The target is an NAD(P)-dependent oxidoreductase from a Candidatus Bathyarchaeota archaeon, possibly one domain of the full protein. The binder is a nanobody of 118 residues. Everything below, structures and outcomes alike, was computed; nothing was tested in an assay.

Target sequence: MTKLGILGLGKMGSAFALNLLLKGHEVHVYNRSKERLRELVAKGAIAHPSPYELGKSVDVVVTSLTDQDVVEIIVMGKDGALHGMKRGALWIEMSTIDPDASHQASKQRSQGSIGLMPQS

Starting binder sequence: QVQLVESGGGLVQAGGSLRLSCAASRSVSNIVLMGWYRQAPGKQRELVADIFINGTAVYADSVKGRFTIARDNAKNTAYLQMNSLKPEDTAVYYCNAWVFDRGPKDLWGQGTQVTVSS

Co-folded model of the target and the binder:
Amino acid sequence: MTKLGILGLGKMGSAFALNLLLKGHEVHVYNRSKERLRELVAKGAIAHPSPYELGKSVDVVVTSLTDQDVVEIIVMGKDGALHGMKRGALWIEMSTIDPDASHQASKQRSQGSIGLMPQS
Amino acid sequence: QVQLVESGGGLVQAGGSLRLSCAASRSVSNIVLMGWYRQAPGKQRELVADIFINGTAVYADSVKGRFTIARDNAKNTAYLQMNSLKPEDTAVYYCNAWVFDRGPKDLWGQGTQVTVSS
Repeated sequence: MTKLGILGLGKMGSAFALNLLLKGHEVHVYNRSKERLRELVAKGAIAHPSPYELGKSVDVVVTSLTDQDVVEIIVMGKDGALHGMKRGALWIEMSTIDPDASHQASKQRSQGSIGLMPQS
Repeated sequence: QVQLVESGGGLVQAGGSLRLSCAASRSVSNIVLMGWYRQAPGKQRELVADIFINGTAVYADSVKGRFTIARDNAKNTAYLQMNSLKPEDTAVYYCNAWVFDRGPKDLWGQGTQVTVSS
């Protein structure tokens, strides 16, 4: 069973996580704000204490954040998901699809989102 | 309104192949996830395969290695190639598309019957 991780529980990220849960997917979540985590955990999501720990636990990481600087921190920062991701795990960046964030990330959308293979 | 049009279901002998297609109307943008779910009589609907806009695919364990999902974003169409079919694959197959455009929309097709005879 493919394990899906959602980093960022804004409007799009929360709606996506909920939809995946209702369809029977195994959904792992992280958000800086604990409030949104509680709602999704109540519906069956598995919360993690850091992006790194989420990255270790999933096969696909989905980022849904409105700020590119936050995406960089959450994915590539000290406790970023990239450092935890397993070999062959994939990263899907969804901020290019969110109308509120698509302006800043339009160049990335033309290339598609690409997962990084961890060195371990 | 957005419509999902499914095709390709039918009757096939065990070991055979079928190809399902699902097209969304061209007025739809930002289809984040397309895929198929199936429901056999007396069972809950279950994932078969999903495919993200970037081509990343997710499969149920029961179909890995036998089924392949692909999408053509220009046509808003997903395809499910089903090889080495087994009687336990018999179900109604429902196309699904998840769209986020100012808000979430979760779209489902009418379903197409796949029957695998032994």

Both chains are numbered sequentially from their first residue, so the nanobody numbers follow no antibody scheme.

In the starting model, the nanobody sat across a target helix and the strands and loops beside it. CDR3 covered the helix: W98 lay against the target's A15, F16 and N19, while F100 met K11, M12, A15 and P99. At the helix's far end, the binder's N96 hydrogen-bonded to the target's K23, and D106 formed a salt bridge with K23 and a hydrogen bond to N19. CDR1 placed V32 and L33 on F16. CDR2 ran over the strands, with F52 on F16, V62 and I92, T56 on L90 and I92, and V58 on T2. The binder's D50 hydrogen-bonded to the target's H25. This design was the first baseline.

## Variant 1: positions 50, 52, 98 and 101

The substitutions were D50→M / F52→I / W98→N / D101→L. D50 held the target's H25, F52 and W98 both packed against F16, and D101 only grazed P99. With D50→M / F52→I / W98→N / D101→L, the overall complex was predicted to be far more loosely bound, so the baseline stood. The model no longer placed the binder with confidence, leaving no new contacts to read. One likely factor is that asparagine at 98 lacks the aromatic surface tryptophan offered, but the four changes cannot be separated.

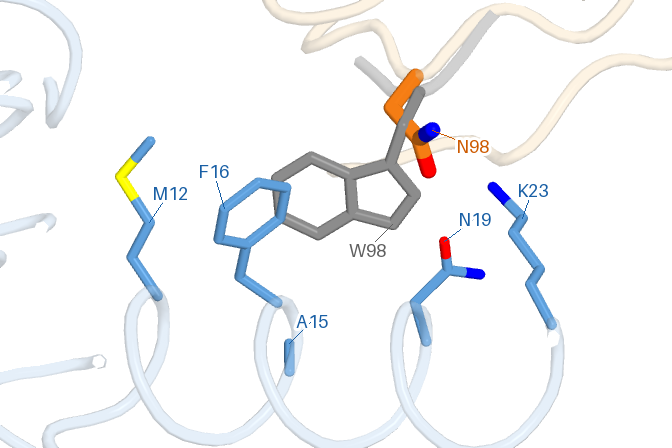
W98→N near the target's M12, A15, F16, N19 and K23, with the old side chain gray, the new one orange and the target blue, the variant laid onto the earlier pose. Dashes in these pictures mark polar contacts in a single prediction; the description keeps to bonds found in a majority of the models.

## Variant 2: positions 32, 96, 100 and 102

Next came V32→Y / N96→L / F100→L / R102→N. V32 packed on the target's M12, F16, M94 and I97; N96 hydrogen-bonded to K23; F100 covered K11, M12, A15 and P99. R102 had no lasting contact. The variant behaved as a severely compromised binder in the predictions, and the baseline was kept. Its placement was too uncertain to show replacement contacts. Leucine's side chain cannot hydrogen-bond to K23 as N96 did, which may have contributed, though the blame cannot be divided.

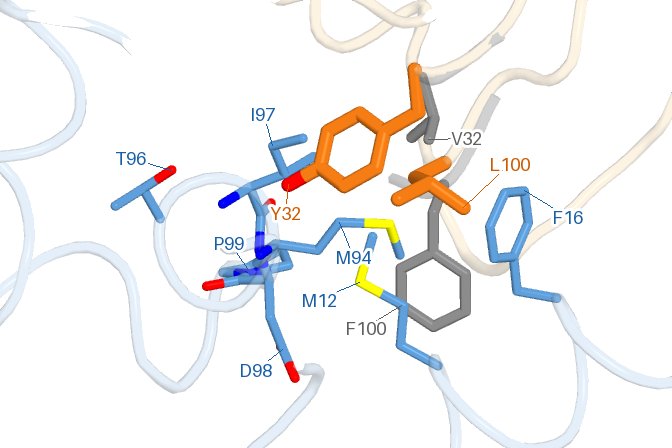
V32→Y and F100→L beside the target's M12, F16, M94, T96, I97, D98 and P99, the variant laid onto the earlier pose.

## Variant 3: position 106

D106→S was made alone. In CDR3, D106 paired with the target's K23 through a salt bridge and hydrogen-bonded to N19. From what the model says, D106→S likely diminishes binding by a large margin, and the baseline was unchanged. No reliable arrangement of S106 emerged. Serine carries no charge, so it could not replace the salt bridge to K23, and that loss is the probable reason.

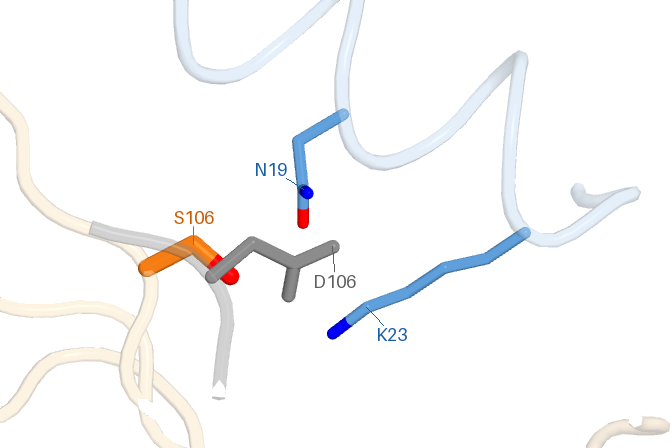
D106→S facing the target's N19 and K23.

## Variant 4: positions 98 and 100

Two neighboring CDR3 aromatics changed together, W98→R / F100→Y. W98 rested on the target's A15, F16 and N19, and F100 on K11, M12, A15 and P99. In this binder, W98→R / F100→Y was predicted to reduce binding greatly, so the baseline remained. The new side chains had no trustworthy position. A charged arginine probably suited the surface around A15 and F16 poorly, but the pair does not isolate it.

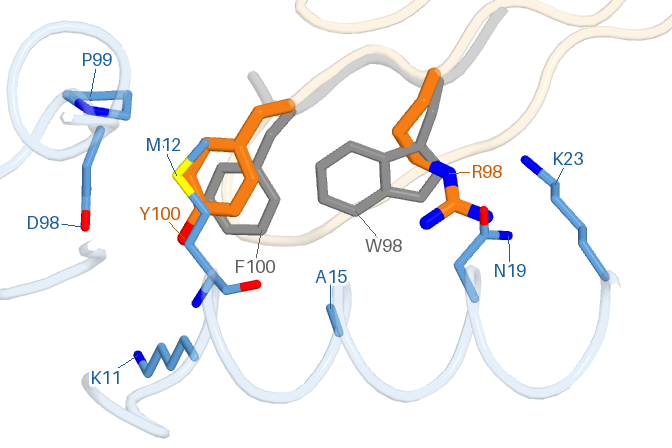
W98→R and F100→Y near the target's K11, M12, A15, N19, K23, D98 and P99, the variant laid onto the earlier pose.

## Variant 5: positions 56 and 100

F100→Y returned, this time with a CDR2 change, T56→V. T56 packed on the target's L90 and I92; F100 had the same contacts as before. With T56→V / F100→Y, the overall complex was predicted to be more tightly bound, and this variant became the baseline. V56 kept both strand contacts, while Y100 held K11, M12 and P99 but not A15. Valine, lacking threonine's hydroxyl, may suit greasy L90 and I92 better, though the gain belongs to the pair.

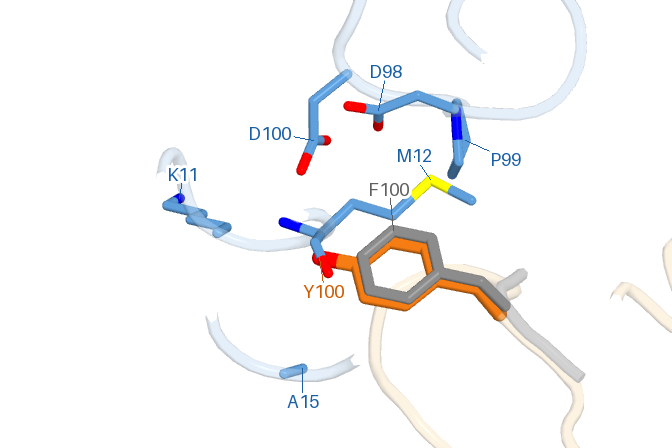
F100→Y beside the target's K11, M12, A15, D98, P99 and D100.

## Variant 6: position 33

L33→F changed a single CDR1 residue, one that packed on the target's F16. The variant behaved as a severely compromised binder, according to the model, and the baseline did not move. F33 could not be placed confidently. Since nothing else changed, the larger aromatic side chain itself was the problem, probably because this spot had too little room for it.

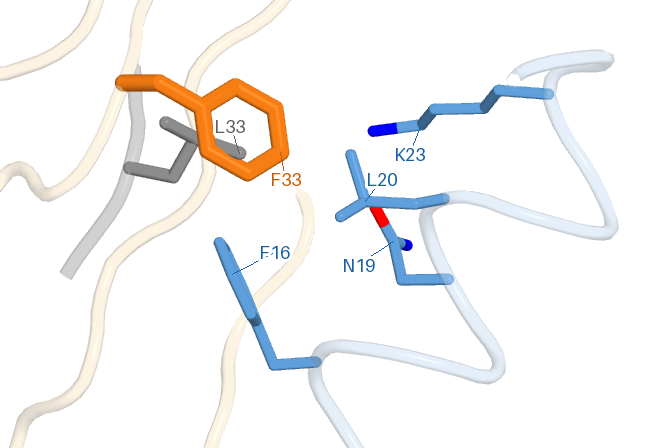
L33→F near the target's F16, N19, L20 and K23.

## Variant 7: positions 30, 33, 59 and 96

This set was N30→D / L33→F / Y59→F / N96→I. L33 packed on the target's F16 and N96 hydrogen-bonded to K23, whereas N30 and Y59 made only marginal contact with I97 and T2. From what the model says, the combination likely diminishes binding, and by a wide margin; the baseline held. Again no dependable interface formed. L33→F had already been predicted harmful alone, so it probably accounts for part of this result.

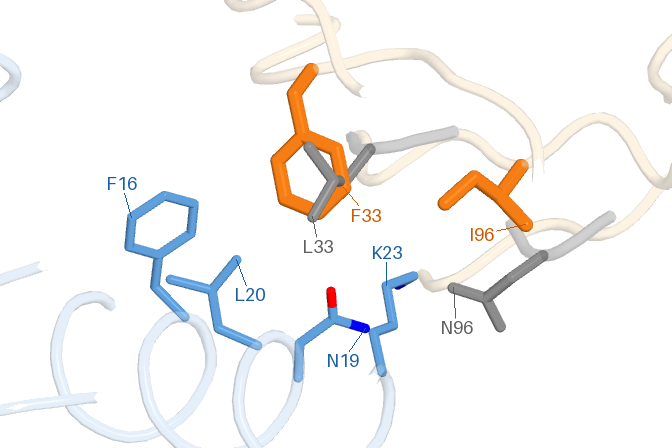
L33→F and N96→I around the target's F16, N19, L20 and K23.

## Variant 8: positions 32 and 104

V32→L / P104→N paired a CDR1 residue on the target's F16 and M94 with a CDR3 proline on A15. In this binder, V32→L / P104→N was predicted to reduce binding greatly, leaving the baseline in place. The contacts of L32 and N104 could not be resolved. Leucine is longer than valine and may have crowded the site, but either substitution could be responsible.

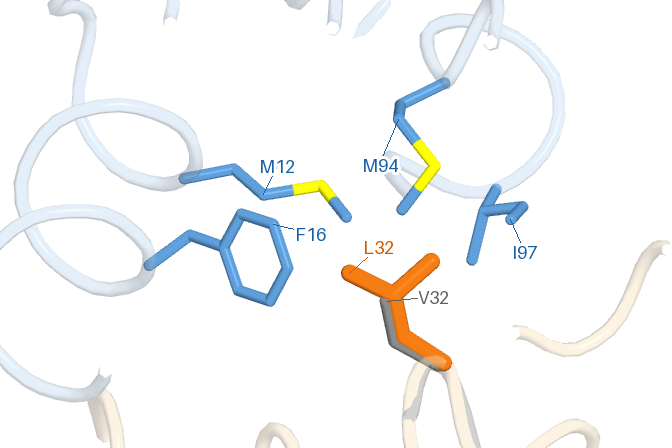
V32→L beside the target's M12, F16, M94 and I97, the variant laid onto the earlier pose.

## Variant 9: positions 52 and 58

In CDR2, the substitutions were F52→Y / V58→M. F52 packed on the target's F16, V62 and I92, and V58 on T2. With F52→Y / V58→M, the overall complex was predicted to be far more loosely bound, and the baseline stayed. Neither new side chain had a confident location. Tyrosine brings a polar hydroxyl to a largely greasy patch, a possible cost, although methionine's share is unknown.

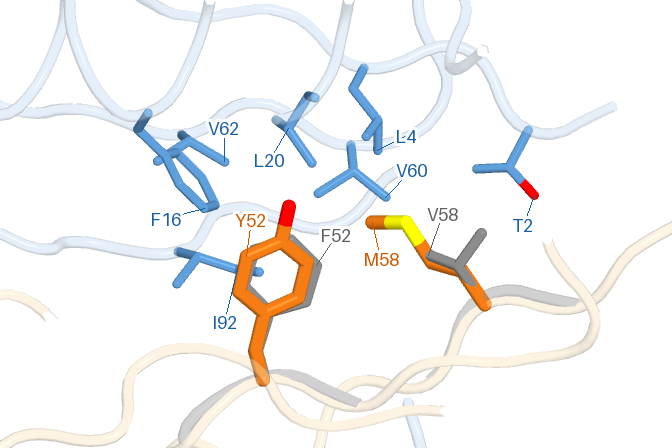
F52→Y and V58→M near the target's T2, L4, F16, L20, V60, V62 and I92, the variant laid onto the earlier pose.

## Variant 10: position 101

D101→P altered a CDR3 residue with no lasting target contact. The variant behaved as a compromised binder in the model, so the baseline was retained. P101 also made no stable contact, yet the binder shifted: L33 lost the target's F16, F52 lost V62 and Y100 lost K11. Proline is rigid, and may have disturbed the loop that supports these neighbors.

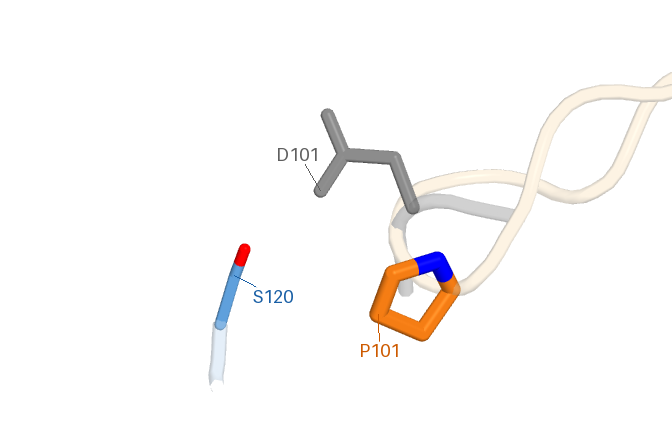
D101→P near the target's S120, the old binder laid onto the new pose.

## Variant 11: position 33

L33→N replaced the leucine on the target's F16 with a polar side chain. From what the model says, L33→N likely has no appreciable effect on binding, and the existing baseline was kept. N33 only brushed F16 and L20. D50 gained packing on H25, while F52 lost V62 and D106 lost its hydrogen bond to N19. These contacts do not explain why the overall prediction stayed level.

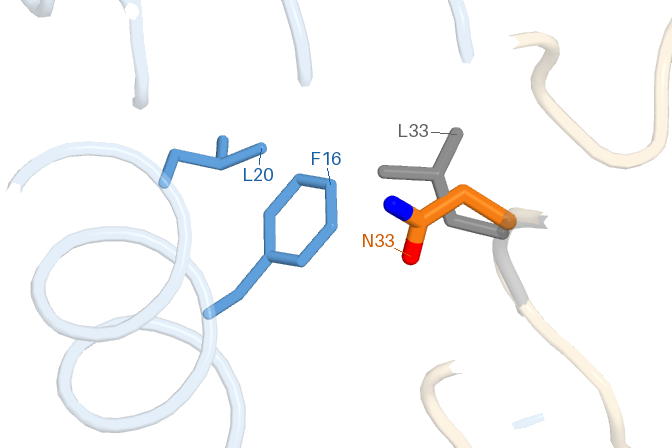
L33→N beside the target's F16 and L20.

## Variant 12: positions 100 and 104

Two CDR3 substitutions followed, Y100→F / P104→I. Y100 packed on the target's K11, M12 and P99, and P104 on A15. In this binder, Y100→F / P104→I was predicted to reduce binding greatly; the baseline stood. No reliable contacts replaced the old ones. The starting design had tolerated phenylalanine at 100, so P104→I, or the combination, seems the likelier burden.

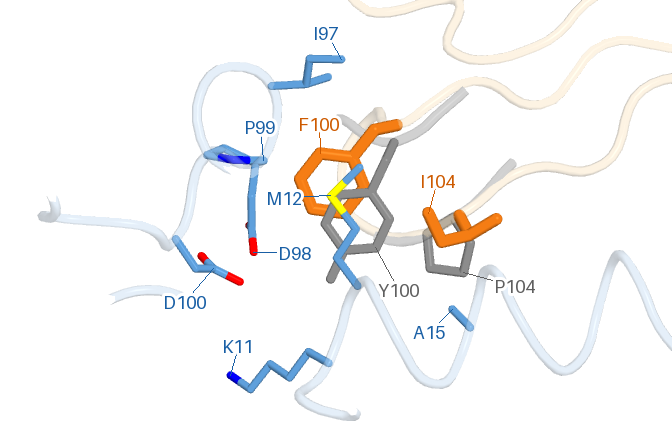
Y100→F and P104→I near the target's K11, M12, A15, I97, D98, P99 and D100, the variant laid onto the earlier pose.

## Variant 13: positions 58 and 104

V58→I / P104→N joined a CDR2 residue on the target's T2 with the CDR3 proline on A15. With V58→I / P104→N, the overall complex was predicted to be more tightly bound, and it became the new baseline. I58 kept T2 and added L4, while N104 merely grazed A15. L33 lost F16 and Y100 lost K11. Isoleucine's extra greasy surface probably helped against L4, but the pair was not split.

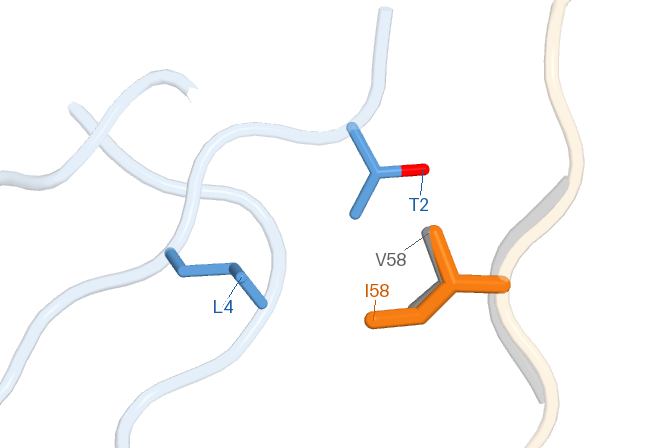
V58→I beside the target's T2 and L4.

## Variant 14: positions 30, 32, 33 and 53

The next set was N30→H / V32→I / L33→F / I53→A. V32 packed on the target's M12, F16, M94 and I97, and I53 on I97; N30 and L33 had only slight contacts. The variant behaved as a severely compromised binder in the predictions, leaving the baseline as it was. The model gave no dependable view of the new contacts. L33→F, damaging alone on an earlier baseline, is again a plausible contributor among four.

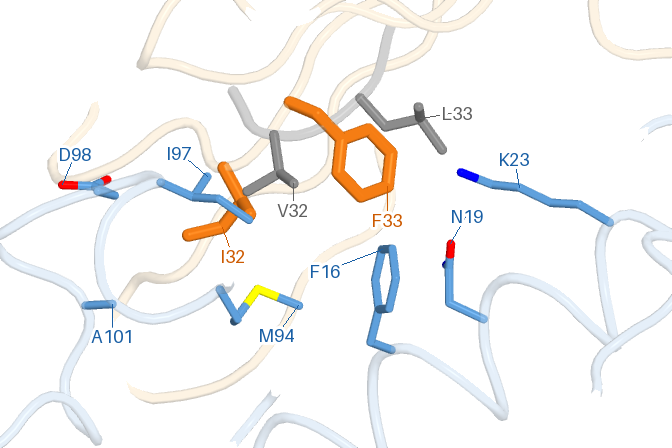
V32→I and L33→F around the target's F16, N19, K23, M94, I97, D98 and A101.

## Variant 15: positions 32 and 56

V32→L / V56→L lengthened two greasy side chains. V32 covered the target's M12, F16, M94 and I97; V56 covered L90 and I92. From what the model says, V32→L / V56→L likely diminishes binding by a large margin, and the baseline was kept. L32 retained only F16 and M94, while L56 traded I92 for V60. The binder shifted, with F52 losing V62, and D61 and Y100 losing hydrogen bonds to the backbones of M1 and M12. The added bulk probably upset the fit, but neither leucine can be singled out.

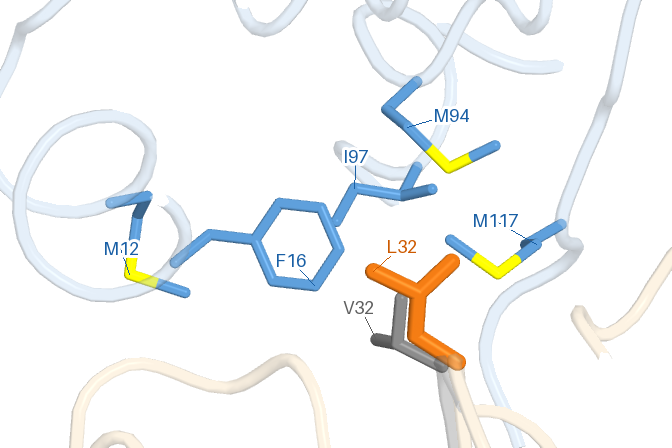
V32→L near the target's M12, F16, M94, I97 and M117.

## Variant 16: position 50

D50→T changed one CDR2 residue, whose side chain hydrogen-bonded to the target's H25. In this binder, D50→T was predicted to boost binding, and the variant became the baseline. T50 barely reached H25, but L33 regained its packing on F16. The lost hydrogen bond was evidently not essential in the model; removing a charge that is costly to bury may have helped.

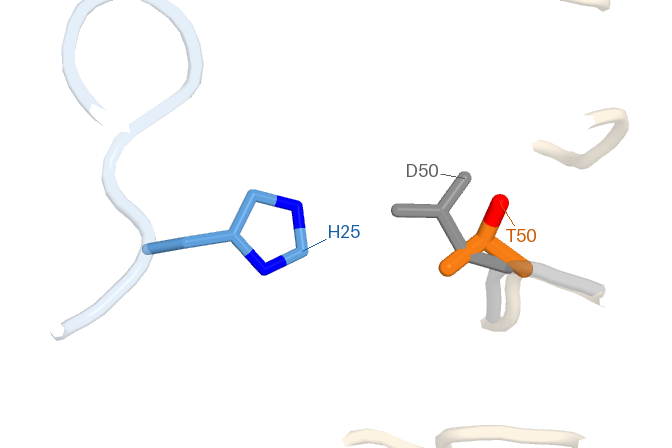
D50→T beside the target's H25.

## Variant 17: positions 29, 54, 98 and 104

The substitutions were S29→P / N54→Q / W98→F / N104→S. S29 had no lasting contact, N54 and N104 lightly touched the target's I92 and A15, and W98 packed on A15, F16 and N19. With all four, the overall complex was predicted to be more tightly bound, and the set was carried forward as the baseline. Q54 now packed on I92 and I114, F98 kept all three of tryptophan's contacts, and Y100 regained K11. P29 still made no stable contact, and S104 only grazed A15. Glutamine's greater length probably helped it reach I114, but credit is shared.

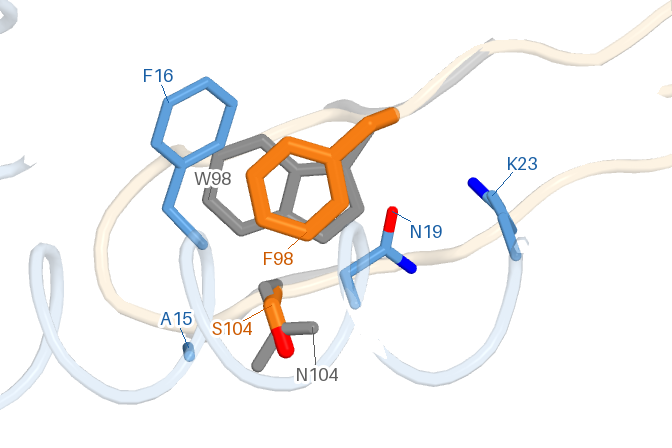
W98→F and N104→S near the target's A15, F16, N19 and K23, the old binder laid onto the new pose.

## Variant 18: positions 31, 33, 52 and 100

I31→L / L33→F / F52→I / Y100→Q changed CDR1, CDR2 and CDR3 together. I31 had no steady contact; L33 packed on the target's F16; F52 on F16, V62 and I92; and Y100 on K11, M12 and A15, with a hydrogen bond to the backbone of M12. The variant behaved as a severely compromised binder, by the model's account, and the baseline remained. The new side chains could not be placed reliably. Glutamine lacks tyrosine's aromatic ring, one possible loss among several.

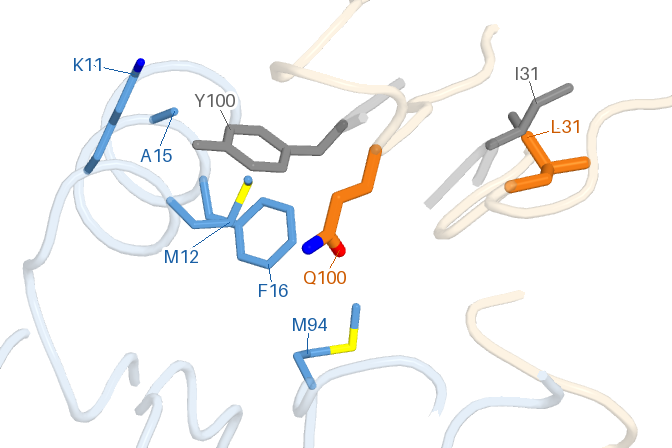
Y100→Q and I31→L near the target's K11, M12, A15, F16 and M94.

## The final design

The best design was variant 17, predicted to bind far better than the starting nanobody, with a confidently modeled interface. Relative to the start, it carried S29→P / D50→T / N54→Q / T56→V / V58→I / W98→F / F100→Y / P104→S.

Final binder sequence: QVQLVESGGGLVQAGGSLRLSCAASRSVPNIVLMGWYRQAPGKQRELVATIFIQGVAIYADSVKGRFTIARDNAKNTAYLQMNSLKPEDTAVYYCNAFVYDRGSKDLWGQGTQVTVSS

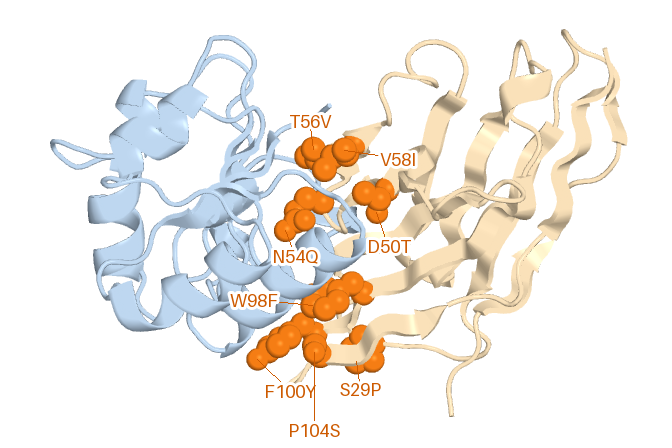
The whole final complex, with the target pale blue, the binder pale orange and the side chains that differ from the start shown as orange spheres.

## What this target wants from a binder

The predictions favored an acidic residue at binder position 106, facing the target's K23 and N19; serine there, tested alone, was strongly disfavored. Asparagine at 96 also held K23, and leucine and isoleucine appeared only in failed combinations, so keeping it is sensible but less certain.

Along the helix, the predictions favored aromatic side chains at 98 and 100. Tryptophan and phenylalanine both served at 98, as did phenylalanine and tyrosine at 100. Asparagine or arginine at 98, and leucine or glutamine at 100, occurred only in poor variants, always with other changes.

Size mattered in CDR1. Phenylalanine at 33 was strongly disfavored on its own, whereas asparagine was about neutral, so avoiding bulk there seems more important than preserving greasiness. Valine at 32 is the cautious choice: tyrosine, leucine and isoleucine all failed, though never alone.

Over the strands, the favored side chains were phenylalanine at 52, valine at 56 and isoleucine at 58, facing mostly greasy target residues. Those preferences also rest on combinations, as does glutamine at 54. Threonine at 50 was favored by itself, so an acid opposite H25 is unnecessary.

Position 104 made few demands: asparagine appeared in both favored and disfavored pairs, and serine in the best design. Proline at 101 is best avoided, since it was predicted to weaken binding without touching the target steadily.